# An antibody against a Rap1a immunity protein domain

A tryptophan sits in a loop of our target, between a methionine and a glycine, with helices nearby. The target is a Rap1a immunity protein domain-containing protein from Aestuariivirga, and our binder was an antibody Fv.

Target: MIRTSRLLSAALFALAGLAPLPASAGTVTGQQLLSLCTANMWGKGHATEAAECMGYVIGVSDTFNCIESDHGFTWDSGRGVSQPAMVASVVQWLQNHPEALQFEAHRVVGAALQAAFPCK

Starting design: VH: EVQLVESGGGLVQPGGSLRLSCVASGFPFRVYNMNWVRQAPGKGLEWLSYINHNGDKIYYADSVKGRFTISRDNAKNSMYLQMNSLRAEDTAVYYCVRGSFLIVSAGQFIIMDSWGQGTLVTVSS VL: DIVMTQSPLSLPVTPGEPASISCRSSQSLLFFFFNNLDWYLQKPGQSPQLLIYLASNRASGVPDRFSGSGSGTDFTLKISRVEAEDVGVYYCMQRYEGVTFGQGTRLEIK

Numbering runs sequentially along each chain, without an antibody scheme. Every structure and outcome here was computed, and would need confirming by experiment.

## The heavy-chain loops and the helices

Round 1 combined heavy-chain N33E, N54L and F101Y with light-chain N36D. Heavy-chain N33 had hydrogen-bonded to the target's T38 backbone; the others had met target Q31, A88 and V91, and, faintly, G43, respectively. In predicted binding, the variant was severely impaired relative to the start. It could not be placed reliably, so no contacts explained why.

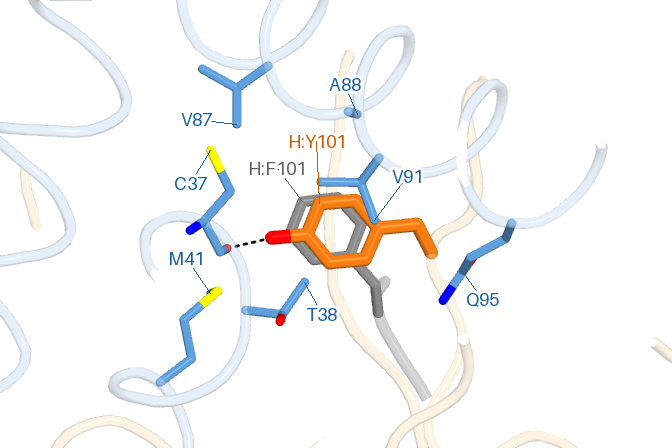
Heavy-chain F101Y near target A88 and V91, with the old side chain gray, the new orange and target residues blue. In every panel, a dashed line is a polar contact in that particular model; the description keeps to bonds found in a majority of the models.

Round 2 tried heavy-chain Y32W and A106Y. The tyrosine had rested against target Q95, while the alanine had no steady partner. Carrying both edits, the antibody was predicted to bind far more weakly than the running best. Its position was uncertain, and neither edit could be singled out.

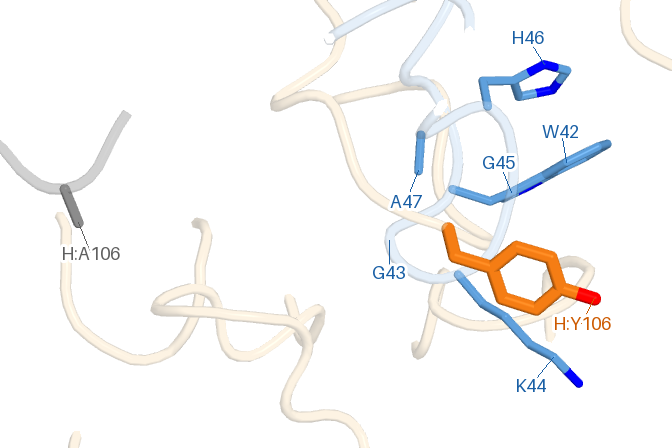
Heavy-chain A106Y, overlaid on the earlier pose, near target W42 through A47.

Round 3 made heavy-chain R30K, F101L and I110T. The arginine had hydrogen-bonded to the target's P98 backbone, the phenylalanine had touched A88 and V91, and the isoleucine T38. Modeling suggested much looser binding, but gave no trustworthy structure to explain it.

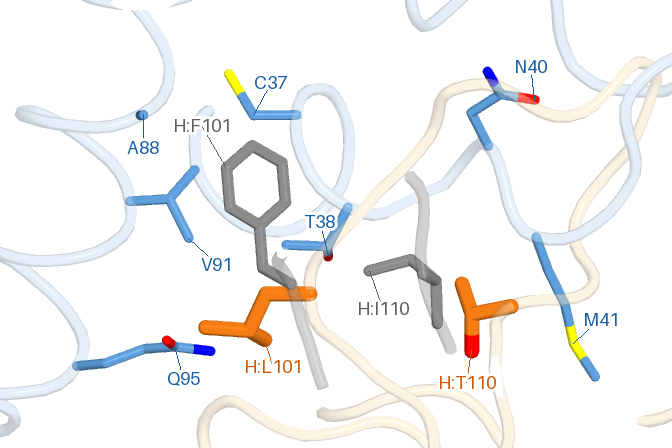
Heavy-chain F101L and I110T, overlaid on the earlier pose, near target T38, A88 and V91.

Round 4 paired heavy-chain F101Y, at the ring facing target A88 and V91, with light-chain F32D, at a ring without a steady contact. The complex was expected to form more readily, and this became the running best. The tyrosine kept the same neighbors and the aspartate found none, so the contacts left the gain unexplained.

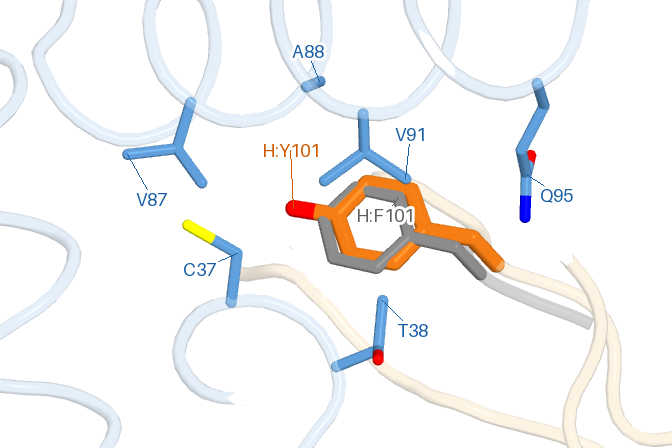
Heavy-chain F101Y beside target T38, A88 and V91.

## Around the target's L34 and M41

Round 5 brought heavy-chain V31Y and Y50F. The valine had nestled among target L34, Q95, P98 and L101, and the tyrosine against M41. Computed binding was badly impaired. No dependable pose emerged, though a large ring may have crowded the valine's niche.

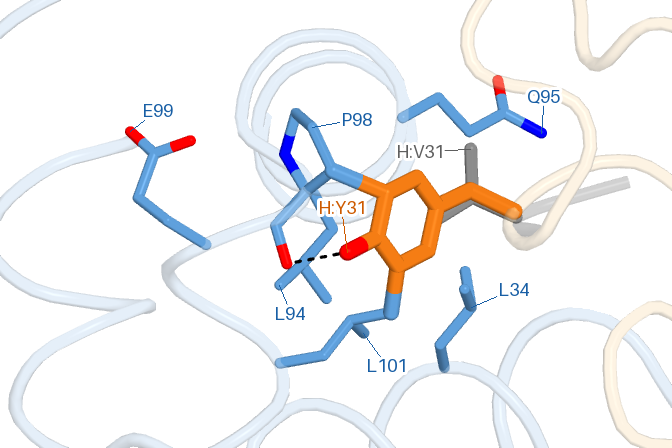
Heavy-chain V31Y among target L34, Q95, P98 and L101.

Round 6 combined heavy-chain Y50L and A106W with light-chain F31H and Y96Q. In order, the old residues had touched target M41, grazed P84, leaned on G43 and shared a backbone hydrogen bond with K44. This antibody was predicted to be a far weaker binder. Without a reliable placement, the cause stayed open.

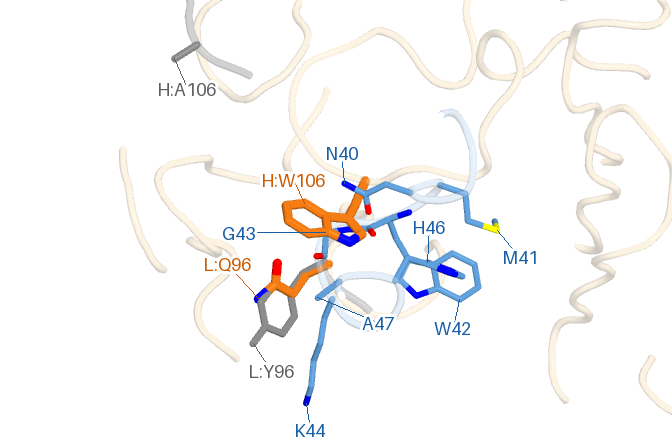
Heavy-chain A106W and light-chain Y96Q, overlaid on the earlier pose, near target M41, W42 and K44.

Round 7 tried heavy-chain N35V, H53V and I103F with light-chain E97W. The asparagine had brushed target M41; the histidine had touched Q31 and L34 and hydrogen-bonded to S35. The isoleucine had met target A88, and the glutamate had formed a salt bridge with K44. The model suggested essentially unchanged binding, so the running best stayed.

Heavy-chain V53 lay against target L34 and S35, heavy-chain F103 reached V91, and light-chain W97 met target W42. New nonpolar contact may have offset the lost polar bonds.

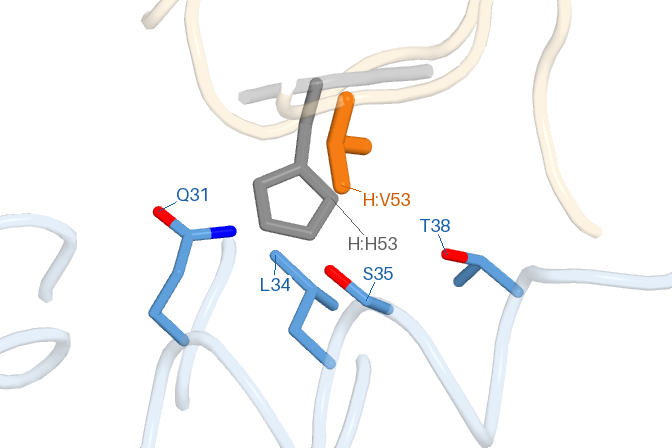
Heavy-chain H53V beside target Q31, L34 and S35.

Round 8 made heavy-chain V31A, Y32W and I103Y. The valine had occupied its niche by target L34, the tyrosine had touched Q95, and the isoleucine only A88. The complex was expected to form far more readily, and all three edits were carried forward.

Heavy-chain Y103 now spread across target P84, V87, A88 and V91 and hydrogen-bonded to the C37 backbone. Heavy-chain Y101 gained bonds to the target's T38 and N40 backbone, while the new alanine and tryptophan both met Q95. Tyrosine plausibly suited this spot, offering a ring for nonpolar helix surface and a hydroxyl for exposed backbone, but no edit was tested alone.

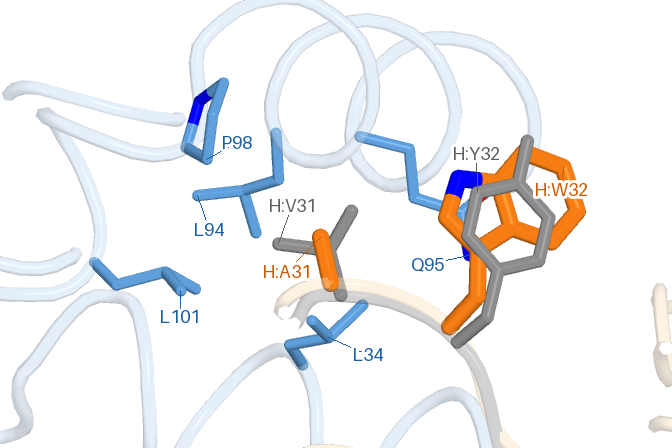
Heavy-chain V31A and Y32W near target L34, Q95 and P98.

## The light chain and the tryptophan loop

Round 9 introduced light-chain R95S and E97G. The arginine had lain against target W42, its backbone bonded to G43, and the glutamate had paired with K44. In modeled binding, the variant was greatly impaired. The serine only skimmed target M41 and the glycine G43, suggesting that the short replacements left this loop poorly held.

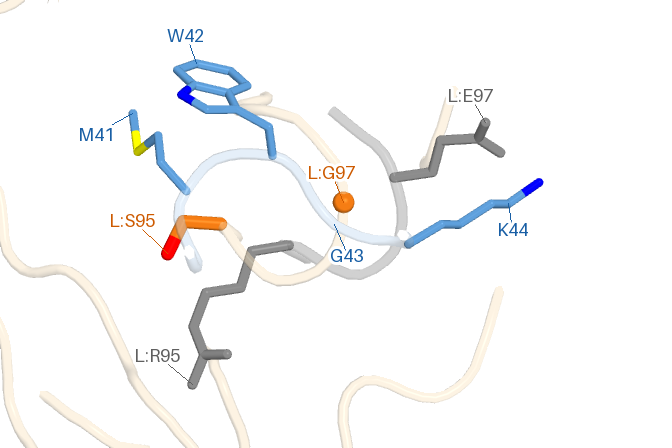
Light-chain R95S and E97G beside target W42, G43 and K44.

Round 10 combined heavy-chain M112F with light-chain F31D, E97G and G98P. The methionine had no regular partner; the phenylalanine had touched target G43, the glutamate K44, and the glycine, faintly, W42. Carrying these edits, the antibody was predicted to bind more strongly, and became the running best.

Light-chain D31 and D32, the latter inherited from round 4, both formed salt bridges with target K44. Light-chain P98 and heavy-chain W47 settled against target W42, while the new phenylalanine stayed out of contact. Notice that E97G appeared in both rounds: perhaps it was affordable here because the lysine had other acidic partners.

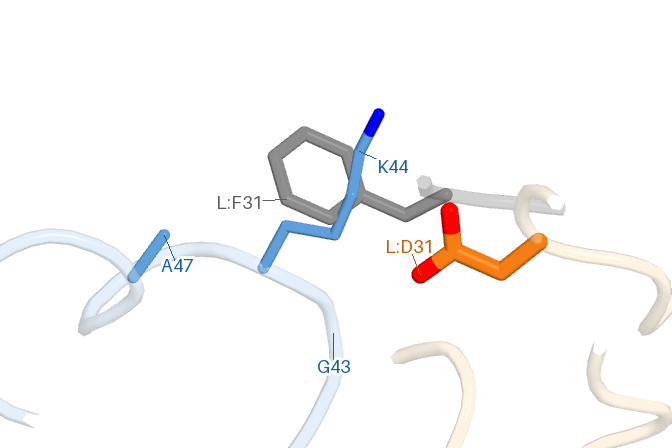
Light-chain F31D near target G43 and K44.

## Around the target's T38 and Q95

Round 11 made heavy-chain W32Q and N33L. The tryptophan had leaned on target Q95, and the asparagine had hydrogen-bonded to T38's backbone and side chain. The modeled complex pointed to much looser binding. Both replacements kept those neighbors, but leucine's side chain cannot hydrogen-bond and glutamine lacks a ring; either loss could have mattered.

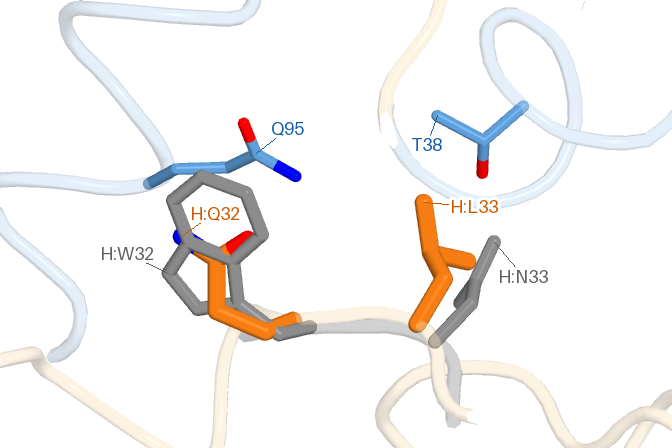
Heavy-chain N33L and W32Q beside target T38 and Q95.

Round 12 tried heavy-chain A31H and A106V. The first alanine had touched target Q95 and bonded to it through its own backbone; the second had grazed A50 and M54. The complex was expected to form far less readily. The histidine reached target P98 and L101, but heavy-chain R30 lost its bond to target P98, and heavy-chain N33 its bond to the T38 side chain. Added bulk may have shifted the loop.

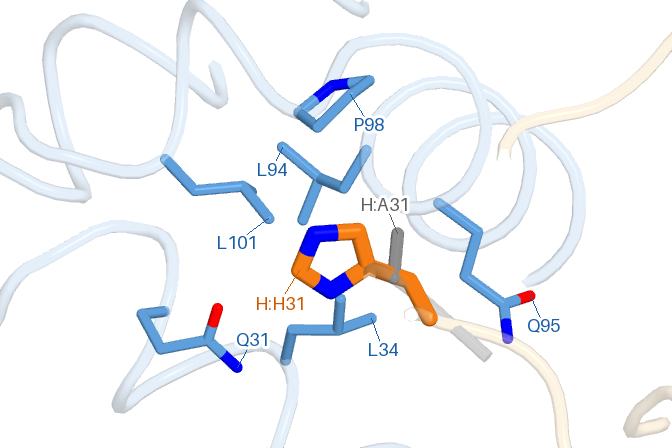
Heavy-chain A31H among target Q95, P98 and L101.

Round 13 combined heavy-chain Y101G and A106S with light-chain P98N. The tyrosine had bonded to the target's T38 and N40 backbone, the alanine had brushed A50 and M54, and the proline had rested on W42. Predicted binding was sharply impaired. The replacements hardly reached the target, and heavy-chain N33 and Y103 lost bonds to its backbone too. Possibly the missing ring had braced its neighbors.

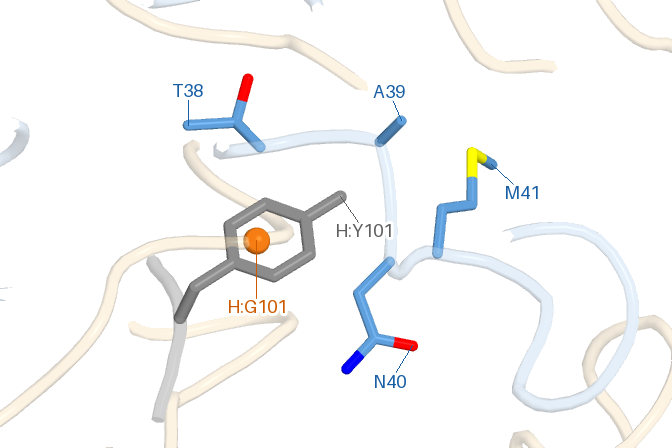
Heavy-chain Y101G near target T38 and N40.

Round 14 made heavy-chain W32Y and H53F. The tryptophan had met target Q95; the histidine had touched Q31 and L34 and hydrogen-bonded to S35. By computation, this antibody bound about as well as the running best, which was retained. The tyrosine still met Q95, and the phenylalanine covered the histidine's partners without the bond. An aromatic ring may have been enough at each position.

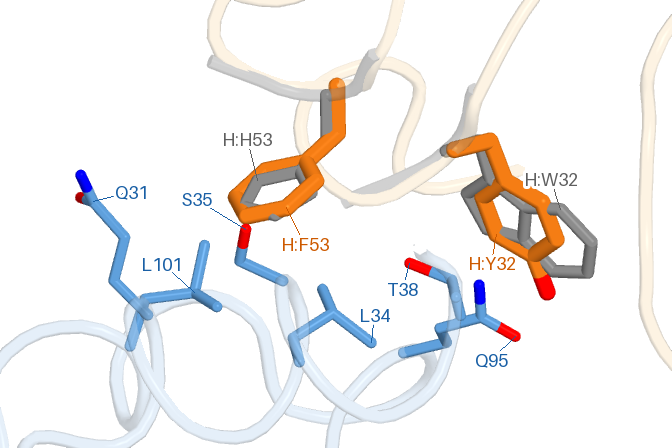
Heavy-chain H53F and W32Y near target L34, S35 and Q95.

## Near the target's P98 and H46

Round 15 introduced heavy-chain R30V and A31I, at residues that had hydrogen-bonded to target P98 and Q95, respectively. The model suggested looser binding than the running best. The valine touched target L101 and the isoleucine L34, Q95, P98 and L101, but both hydrogen bonds vanished. Extra nonpolar contact apparently did not repay them.

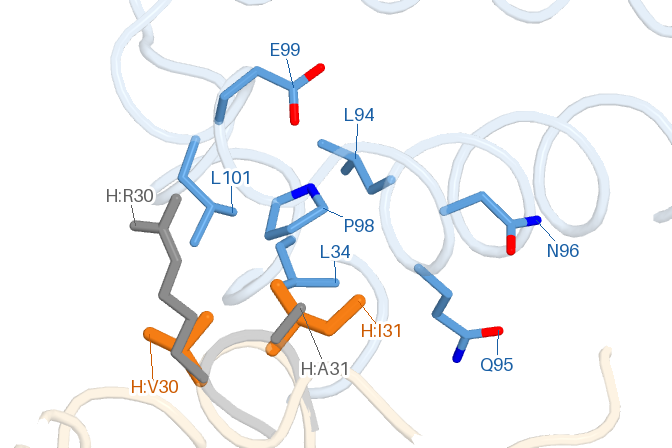
Heavy-chain A31I and R30V near target Q95, P98 and L101.

Round 16 combined heavy-chain R30K, W32L and Y59H with light-chain D32P. The arginine had bonded to target P98 and the tryptophan had met Q95. The tyrosine had touched target M41 and W42 and bonded to H46, and the aspartate had paired with K44. The complex was expected to form much less readily.

The heavy-chain replacements still touched target P98, Q95 and W42, but both hydrogen bonds and the aspartate's salt bridge were gone. Those losses probably added up.

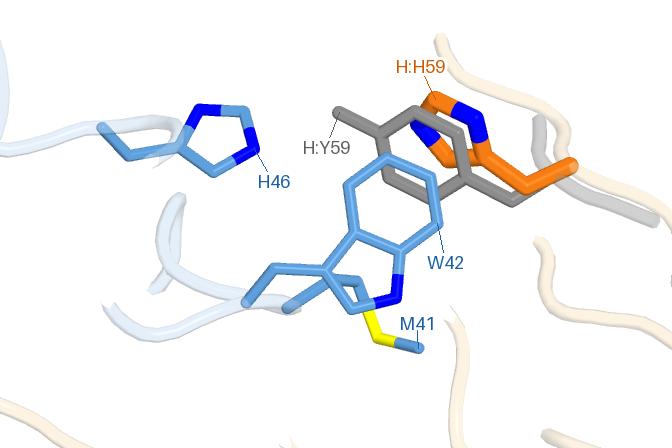
Heavy-chain Y59H beside target M41, W42 and H46.

## The whole interface

The overall best came from round 10 and was predicted to bind far better than the start. It carried heavy-chain V31A, Y32W, F101Y, I103Y and M112F, with light-chain F31D, F32D, E97G and G98P.

Final design: VH: EVQLVESGGGLVQPGGSLRLSCVASGFPFRAWNMNWVRQAPGKGLEWLSYINHNGDKIYYADSVKGRFTISRDNAKNSMYLQMNSLRAEDTAVYYCVRGSYLYVSAGQFIIFDSWGQGTLVTVSS VL: DIVMTQSPLSLPVTPGEPASISCRSSQSLLDDFFNNLDWYLQKPGQSPQLLIYLASNRASGVPDRFSGSGSGTDFTLKISRVEAEDVGVYYCMQRYGPVTFGQGTRLEIK

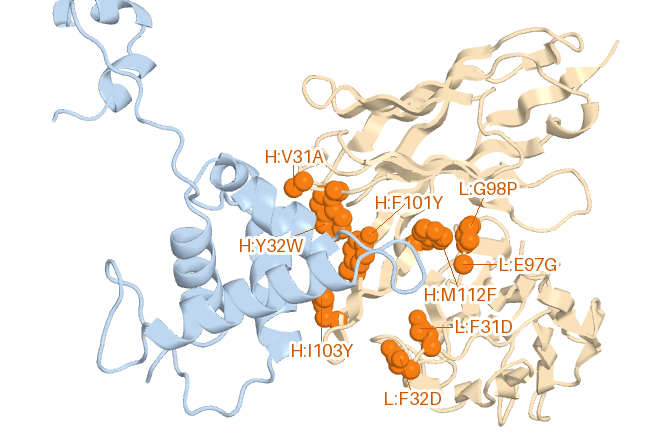
The final complex, with the target pale blue, the binder pale orange and side chains changed from the start as orange spheres.

So what did this target want? Edits always came in groups, so these preferences are inferences. The predictions favored tyrosines at heavy-chain 101 and 103, bonding to target backbone at C37, T38 and N40 and covering the helix around A88. They favored a small residue at heavy-chain 31 and an aromatic one at 32, with heavy-chain R30, N33 and Y59 kept for hydrogen bonding. On the light chain, they favored acids at 31 and 32 for target K44, and proline at 98 against target W42.

They disfavored bulk at heavy-chain 31, trading the hydrogen bonds of that loop for nonpolar contact, and leaving target K44 without an acidic partner.